Design review of a minibinder against UniProt B1L550

A tyrosine on a helix of the target, the protein with UniProt accession B1L550, lay where both helices of the starting 80-residue minibinder could reach it. The rest of the site consisted largely of leucine-bearing strands and a loop with adjacent prolines, with charged side chains among them. None of these binders was made or assayed; all structures and outcomes were computed.

Target sequence: MRLPEELLERARDIHSEAPSHRIKLDRVGSFGLKVPVEFKGFLLLAEADVWVSLPEGRRGVDLSRQVEAIYELSNPPKDPFSLCREAAISLLEKLNYADSSGVSIRFDAPLQDGESLKYYGVEISSIASDEIINKIRVEILGMTACPCTAELIRAYKSSEIAATHTQRSLGILEVSTKAEHPDPDKLASIIERAMSSPLRTYTKRPDEGGLVIRSLSNARLAEDVVREMIHLFLEEFGHLPEDTHILAAVRSMESVHMHDIYAERSFSLDEIRKEISSH

Starting binder sequence: SKVEIRFEGDDPYAFRWALYFMREMAKLYGAEVEYRIEGDRLTIKITGLPERIRRWLARLAEFLAERFGVEVEYTIEDKE

A model of the two together, with the target as the first chain:
Amino acid sequence: MRLPEELLERARDIHSEAPSHRIKLDRVGSFGLKVPVEFKGFLLLAEADVWVSLPEGRRGVDLSRQVEAIYELSNPPKDPFSLCREAAISLLEKLNYADSSGVSIRFDAPLQDGESLKYYGVEISSIASDEIINKIRVEILGMTACPCTAELIRAYKSSEIAATHTQRSLGILEVSTKAEHPDPDKLASIIERAMSSPLRTYTKRPDEGGLVIRSLSNARLAEDVVREMIHLFLEEFGHLPEDTHILAAVRSMESVHMHDIYAERSFSLDEIRKEISSH
Amino acid sequence: SKVEIRFEGDDPYAFRWALYFMREMAKLYGAEVEYRIEGDRLTIKITGLPERIRRWLARLAEFLAERFGVEVEYTIEDKE
Repeated sequence: MRLPEELLERARDIHSEAPSHRIKLDRVGSFGLKVPVEFKGFLLLAEADVWVSLPEGRRGVDLSRQVEAIYELSNPPKDPFSLCREAAISLLEKLNYADSSGVSIRFDAPLQDGESLKYYGVEISSIASDEIINKIRVEILGMTACPCTAELIRAYKSSEIAATHTQRSLGILEVSTKAEHPDPDKLASIIERAMSSPLRTYTKRPDEGGLVIRSLSNARLAEDVVREMIHLFLEEFGHLPEDTHILAAVRSMESVHMHDIYAERSFSLDEIRKEISSH
Repeated sequence: SKVEIRFEGDDPYAFRWALYFMREMAKLYGAEVEYRIEGDRLTIKITGLPERIRRWLARLAEFLAERFGVEVEYTIEDKE
């Protein structure tokens, strides 16, 4: 049933009233919106969240204006980074009672993998206030091989048998910066290079064997995968502002265990440089 | 309160993308969707969208047609 639109003229504007409890809110928004984006020649279906702060004196947010702000900017489809930043700015302009706004956009990014595509997870956000803070999180699966089991098997036979358990591991890089969002393909590459081997969408048996051999030759502890991610990140992105914050993590779905292994380090660029230079 | 979008062409990916996206938009507004695929034709009819969103979808449909090299027509019905 659809009610007559004339009723809008007679109804109270509930959103502009003062609330019974004058408490400010940090995030009031519309989450799970679907938006089209253009990413590196691909038209992708992304999921977006939009929000604003709400001062203590205002009862509600104009939710239809929030949704309109991002949809107006999303057609024709454009790159998700421009959409994210522009929508965050537009929200503050359109909802002038807010002190801050935010937009998050999530999509699976395609990556060429031989004759096929594979996908990795990307979530970007822009938080606008007196300044704009840009955040990006990249998640990509790779293969890891356990060096401890490999050494034990080698010692058992003193043999040429190279064996250990291999498993899928999820690598994570998260970057929060006043600069523009880092290129997600470069972040994904850093994660993959830190792993024992990349995962492929499709392999024939000779290629599959090669991946396993590569993993065994590059056996790494989860801790050392994180350290390598940090090293490679600093080589590529050490030029970002000193207050840029990074999280590097690995969750390894260990094939011989009922549970996962996790390693993580967060830091600012200023912090990690001091740490490294003290050695 | 109705918009009808008719694609014609041999591009199954374009049809699936358009249909999926427009159904998701309809869910956001509590709108009803009917669709029919007949060979190289996709017809999508949505009832219950605001006027601005109906026009927004028509513009997107034109973009999709150009992007994927298919033909598109649409009809927007406002009041009744």

On the binder's first helix, W17, Y20, F21 and E24 covered the target's strands around K34, P36, L43 and L45, while M25 and L28 met that tyrosine, Y71. On the second helix, W56 lay against target P36, Y71 and N75, and L60 and F63 rested on the proline loop. Binder R52 and R67 formed salt bridges with target E68 and E38, respectively.

The first mutant carried I37L and T47E, on binder strands that had no lasting contact with the target. It ranked about the same as the start and was dropped. Neither new side chain reached the target, which probably explains the tie.

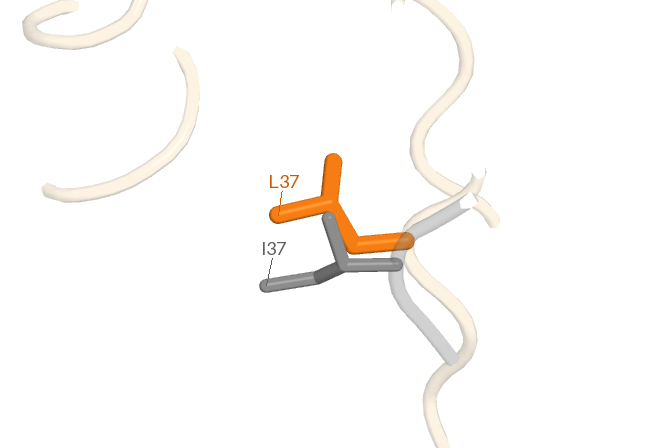
The I37L swap, with the old side chain gray and the new one orange; target residues, blue in close-ups, are too distant to appear. Dashes in these pictures mark polar contacts in a single prediction; the description keeps to bonds found in a majority of the models.

Y13W, Y20E and L28Y changed the first helix, where Y13 grazed target L43, Y20 lay on target L45, and L28 touched target L33 and Y71. The ranking hardly moved, so the starting design stayed. W13 and E20 held no contacts, and Y28 met target G32 and L33. The lost contacts may have been minor, or offset by the new tyrosine.

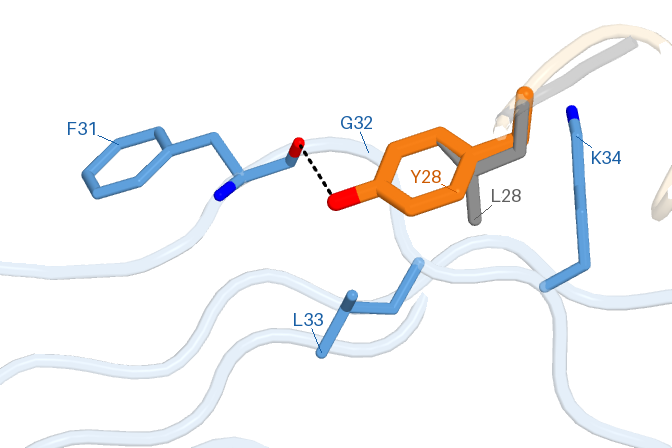
L28Y near target F31, G32, L33 and K34, with the old binder laid onto the new pose.

R52Y and R67W replaced the second-helix arginines that paired with target E68 and E38. The modelled interface improved, and this became the best design so far. Y52 leaned on target E68, while W67 spread over target E38, G41 and L43. Broader packing plausibly made up for the salt bridges, though this mutant could not apportion the credit.

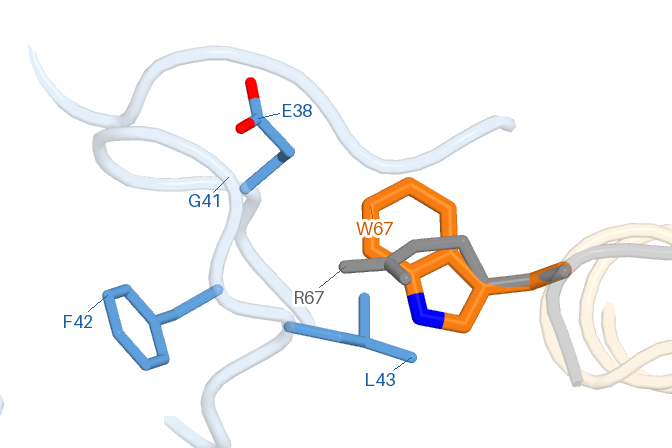
R67W beside target E38, G41, F42 and L43.

Y52R alone then put arginine back in place of the tyrosine resting on target E68. This mutant ranked worse and was discarded. R52 formed salt bridges with target E68 and E72, but binder F21 lost target K34 and V35, and binder L28 lost target L33. Y52 thus mattered in this background, perhaps by influencing how the first helix sat.

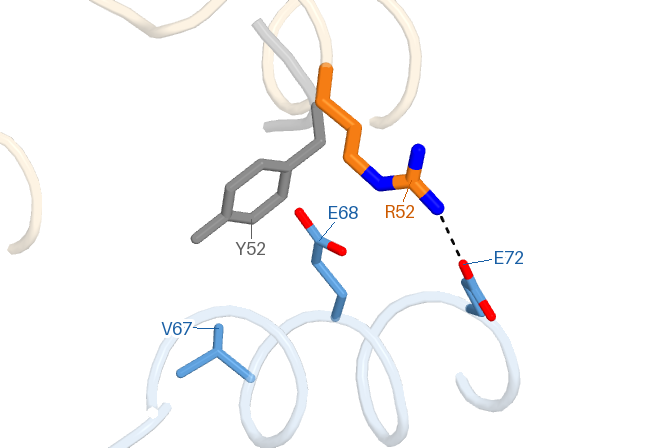
Y52R beside target V67, E68 and E72.

The next mutant combined L28Y, at a leucine touching target L33 and K34, with F63Y, at a ring touching target L43, P76 and P77. The modelled interface deteriorated, and neither swap was kept. Y28 retained only target L33, Y63 retained only the prolines, and binder F21 again slipped off target K34 and V35. Thinner packing on the strands was a likely cause, but neither swap could be blamed alone.

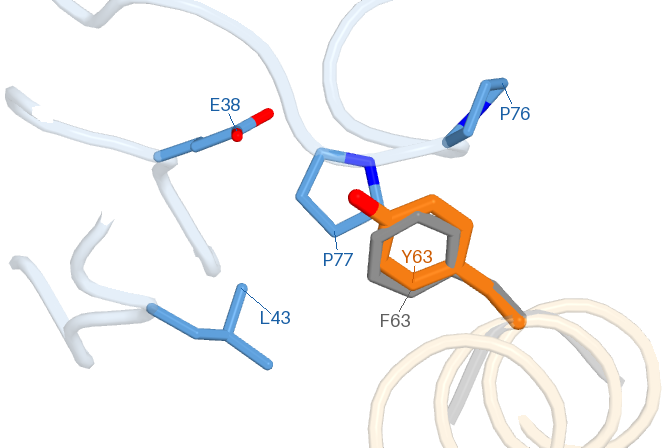
F63Y among target E38, L43, P76 and P77.

Y52R was then paired with L60F, changing second-helix residues that touched target E68 and P77. The result ranked level with the best design so far, which stayed in place. R52 paired with target E68, and F60 reached target P36 and N75 as well as P77. Since Y52R alone had ranked worse, the larger ring appeared to compensate, perhaps by filling space between strand and loop.

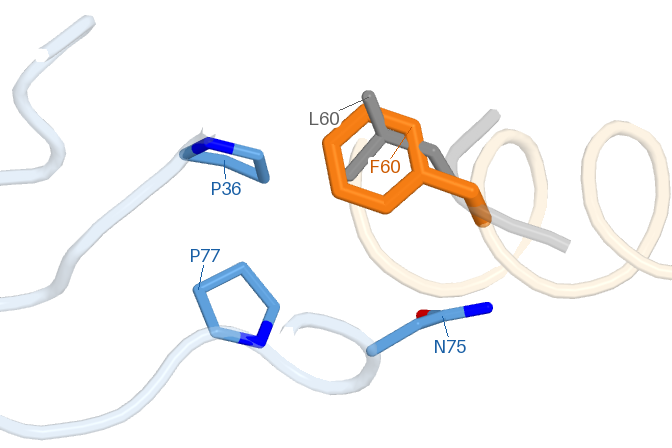
L60F beside target P36, N75 and P77.

E24Y, M25L, Y52R and F63Y came together. Beforehand, E24 had a salt bridge with target K34, M25 touched target Y71, Y52 touched target E68, and F63 spanned target L43 and the loop prolines. The mutant ranked slightly better, and all four swaps were carried forward. Y24 lay along target L33 and K34 and hydrogen-bonded to the K34 backbone. L25 had no stable contact, R52 paired with target E68, and Y63 kept the old ring's partners. The hold of Y24 on the strand was a plausible source of the small gain, but no mutant isolated it.

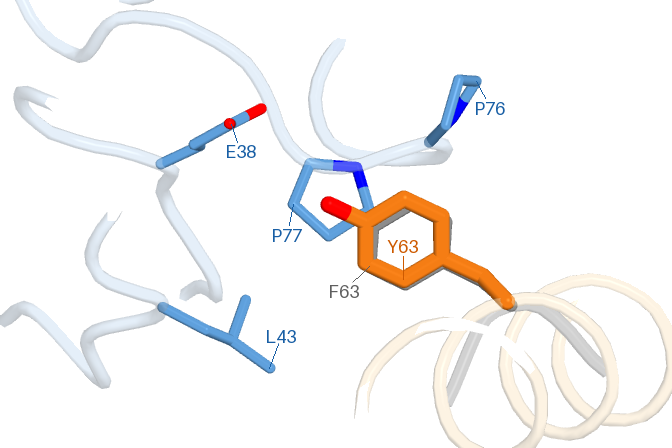
F63Y with target E38, L43, P76 and P77.

W67R and T75R changed the tryptophan covering target E38, G41, F42 and L43, and a binder strand residue outside the interface. The modelled interface was about as good as before, and the swaps were set aside. R67 formed a salt bridge with target E38 and a hydrogen bond to the backbone of target G41, while R75 found no partner. Polar bonding seemed an even trade for aromatic packing here.

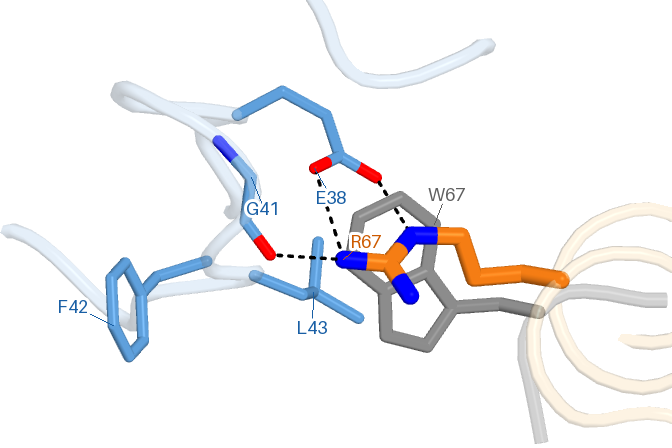
W67R beside target E38, G41, F42 and L43.

The same W67R swap was next joined by L28Y, at a leucine that now touched only target Y71. No real change in rank followed, and the pair was not kept. Y28 reached target L33 and V67, and R67 again engaged target E38 and G41. Binder Y63 exchanged its contact with target L43 for a hydrogen bond to target E38, so gains and losses may have balanced.

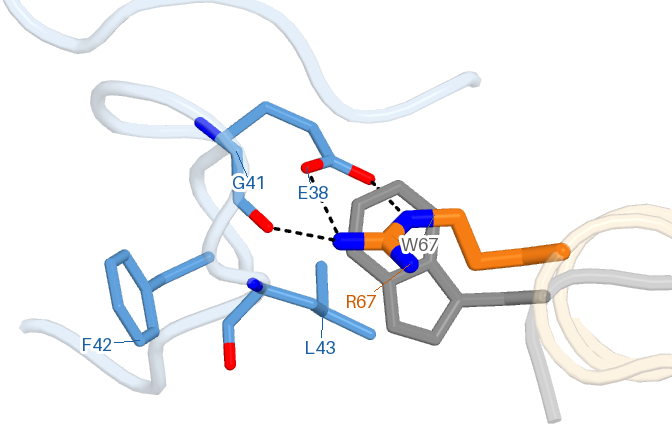
W67R with target E38, G41, F42 and L43 nearby.

Y20E, L28Y and L60F replaced residues lying on target L45, on Y71, and on N75 and P77, respectively. This mutant roughly tied with the best design so far and did not replace it. E20 kept target L45 and paired with target K34, Y28 touched target V67, and F60 added target P36. Losses on the second helix, including the salt bridge from R52 to target E68, may have cancelled these gains.

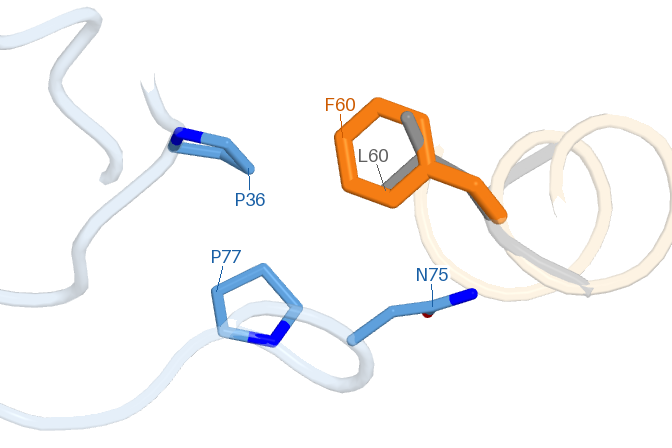
L60F near target P36, N75 and P77.

L28Y and L60F were also tried with Y20 intact, again replacing the leucines on target Y71 and the proline loop. The ranking was essentially unchanged, and nothing was carried forward. Y28 met target L33 and V67, and F60 added target P36. However, binder W17 lost P36 and binder W56 lost its packing against target Y71, suggesting that contact was mostly redistributed.

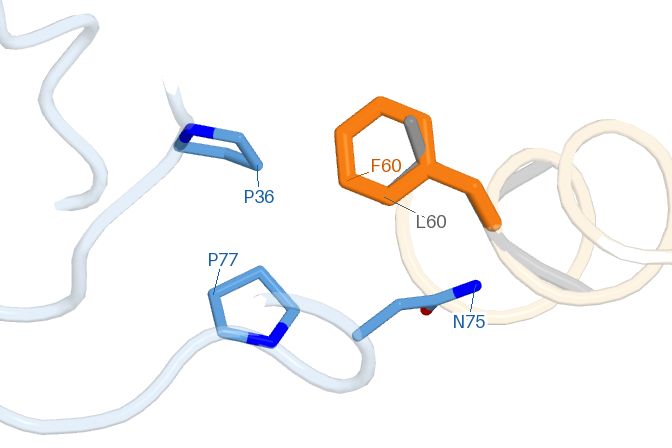
L60F with target P36, N75 and P77.

Another mutant united L28Y, L60F and W67R, whose old side chains touched target Y71, the loop at N75 and P77, and the patch from E38 to L43. It ranked better and became the best design so far. Y28 met target L33 and V67, and F60 bridged target P36 and P77. R67 bonded to target E38 and G41 while also lying against L43. Binder W17 gained target L44, and binder F21 regained target V35. Because L28Y with either partner alone had only tied, the benefit seemed to depend on the combination, possibly through better seating of both helices.

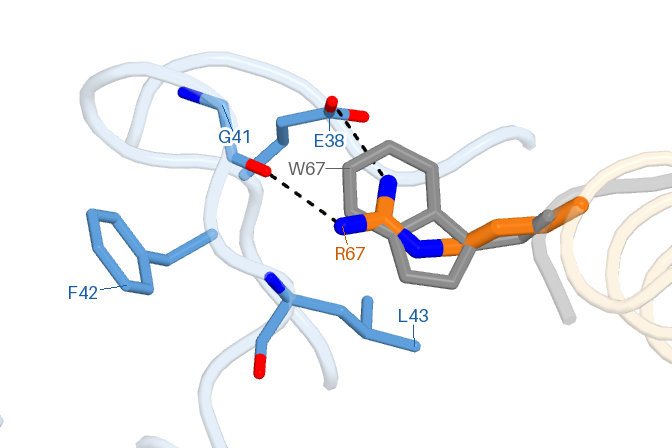
W67R among target E38, G41, F42 and L43.

W17K changed the first-helix tryptophan lying across target L43, L44 and L45. The modelled interface deteriorated, so W17 stayed. The lysine held no contact, and the binder shifted, with its F21 leaving target K34 and V35 and meeting L43. A flexible, charged side chain was probably a poor substitute for a broad ring on this nonpolar stretch.

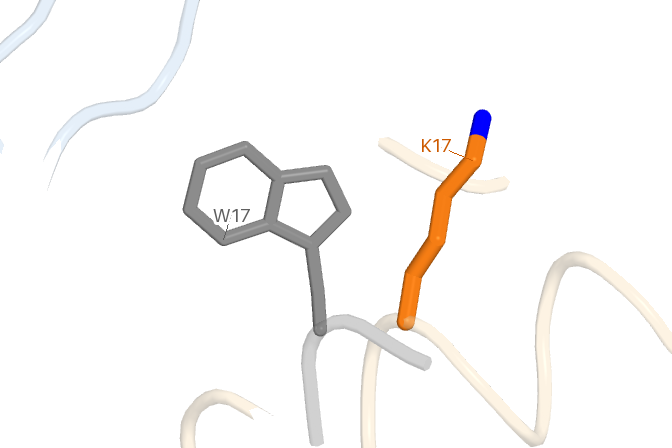
W17K, with the old binder laid onto the new pose and no target residue close enough to draw.

F21Y added a hydroxyl to the binder ring nestled among target K34, V35, P36 and L45. The mutant ranked slightly worse, and F21 was retained. Y21 hydrogen-bonded to the backbone of target K34 but lost V35. The new bond may not have repaid the cost of placing a polar group in this largely nonpolar spot.

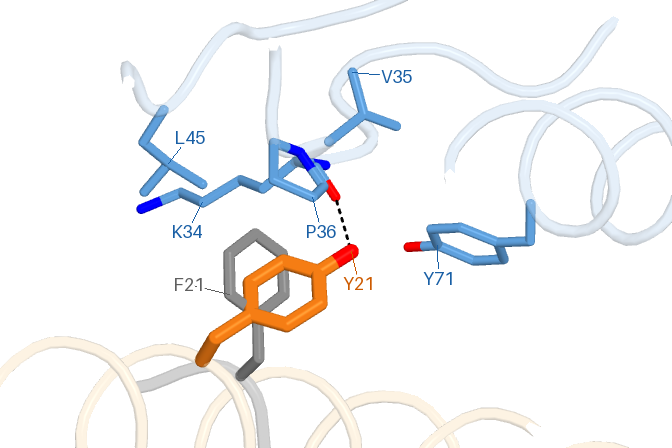
F21Y among target K34, V35, P36, L45 and Y71.

The best design overall carried E24Y, M25L, L28Y, L60F and F63Y, with positions 52 and 67 back at arginine. It ranked far better than the start, and its interface was predicted with moderate confidence.

Final binder sequence: SKVEIRFEGDDPYAFRWALYFMRYLAKYYGAEVEYRIEGDRLTIKITGLPERIRRWLARFAEYLAERFGVEVEYTIEDKE

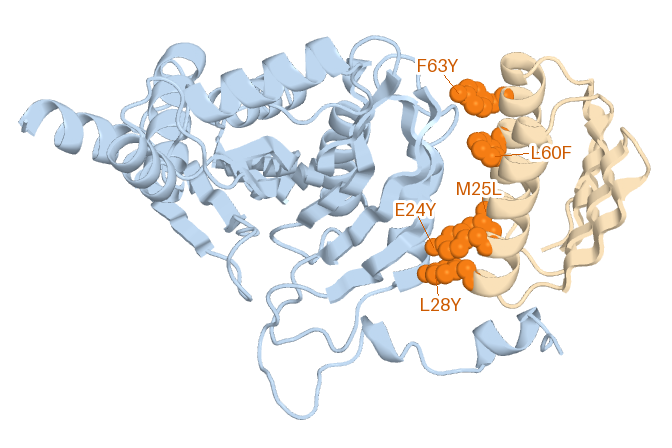
The whole final complex, with the target pale blue, the binder pale orange and side chains that differ from the start as orange spheres.

The predictions favored an aromatic first helix against the target's strands. The clearest evidence was for binder W17 over target L43 to L45 and, more mildly, binder F21 near target V35 and P36. Binder Y24 on the target K34 backbone and binder Y28 at target L33 and V67 were supported only in combinations. On the second helix, the favored design set W56, which was never varied, against target Y71 and N75, with F60 between target P36 and P77 and Y63 at target E38, L43 and P77.

The target's glutamates accepted arginine or tyrosine at binder position 52 and arginine or tryptophan at 67, with the preference depending on the other swaps. The models gave no reason to pursue the binder strand swaps, and they argued against lysine at binder position 17 and, less strongly, a hydroxyl on the ring at 21.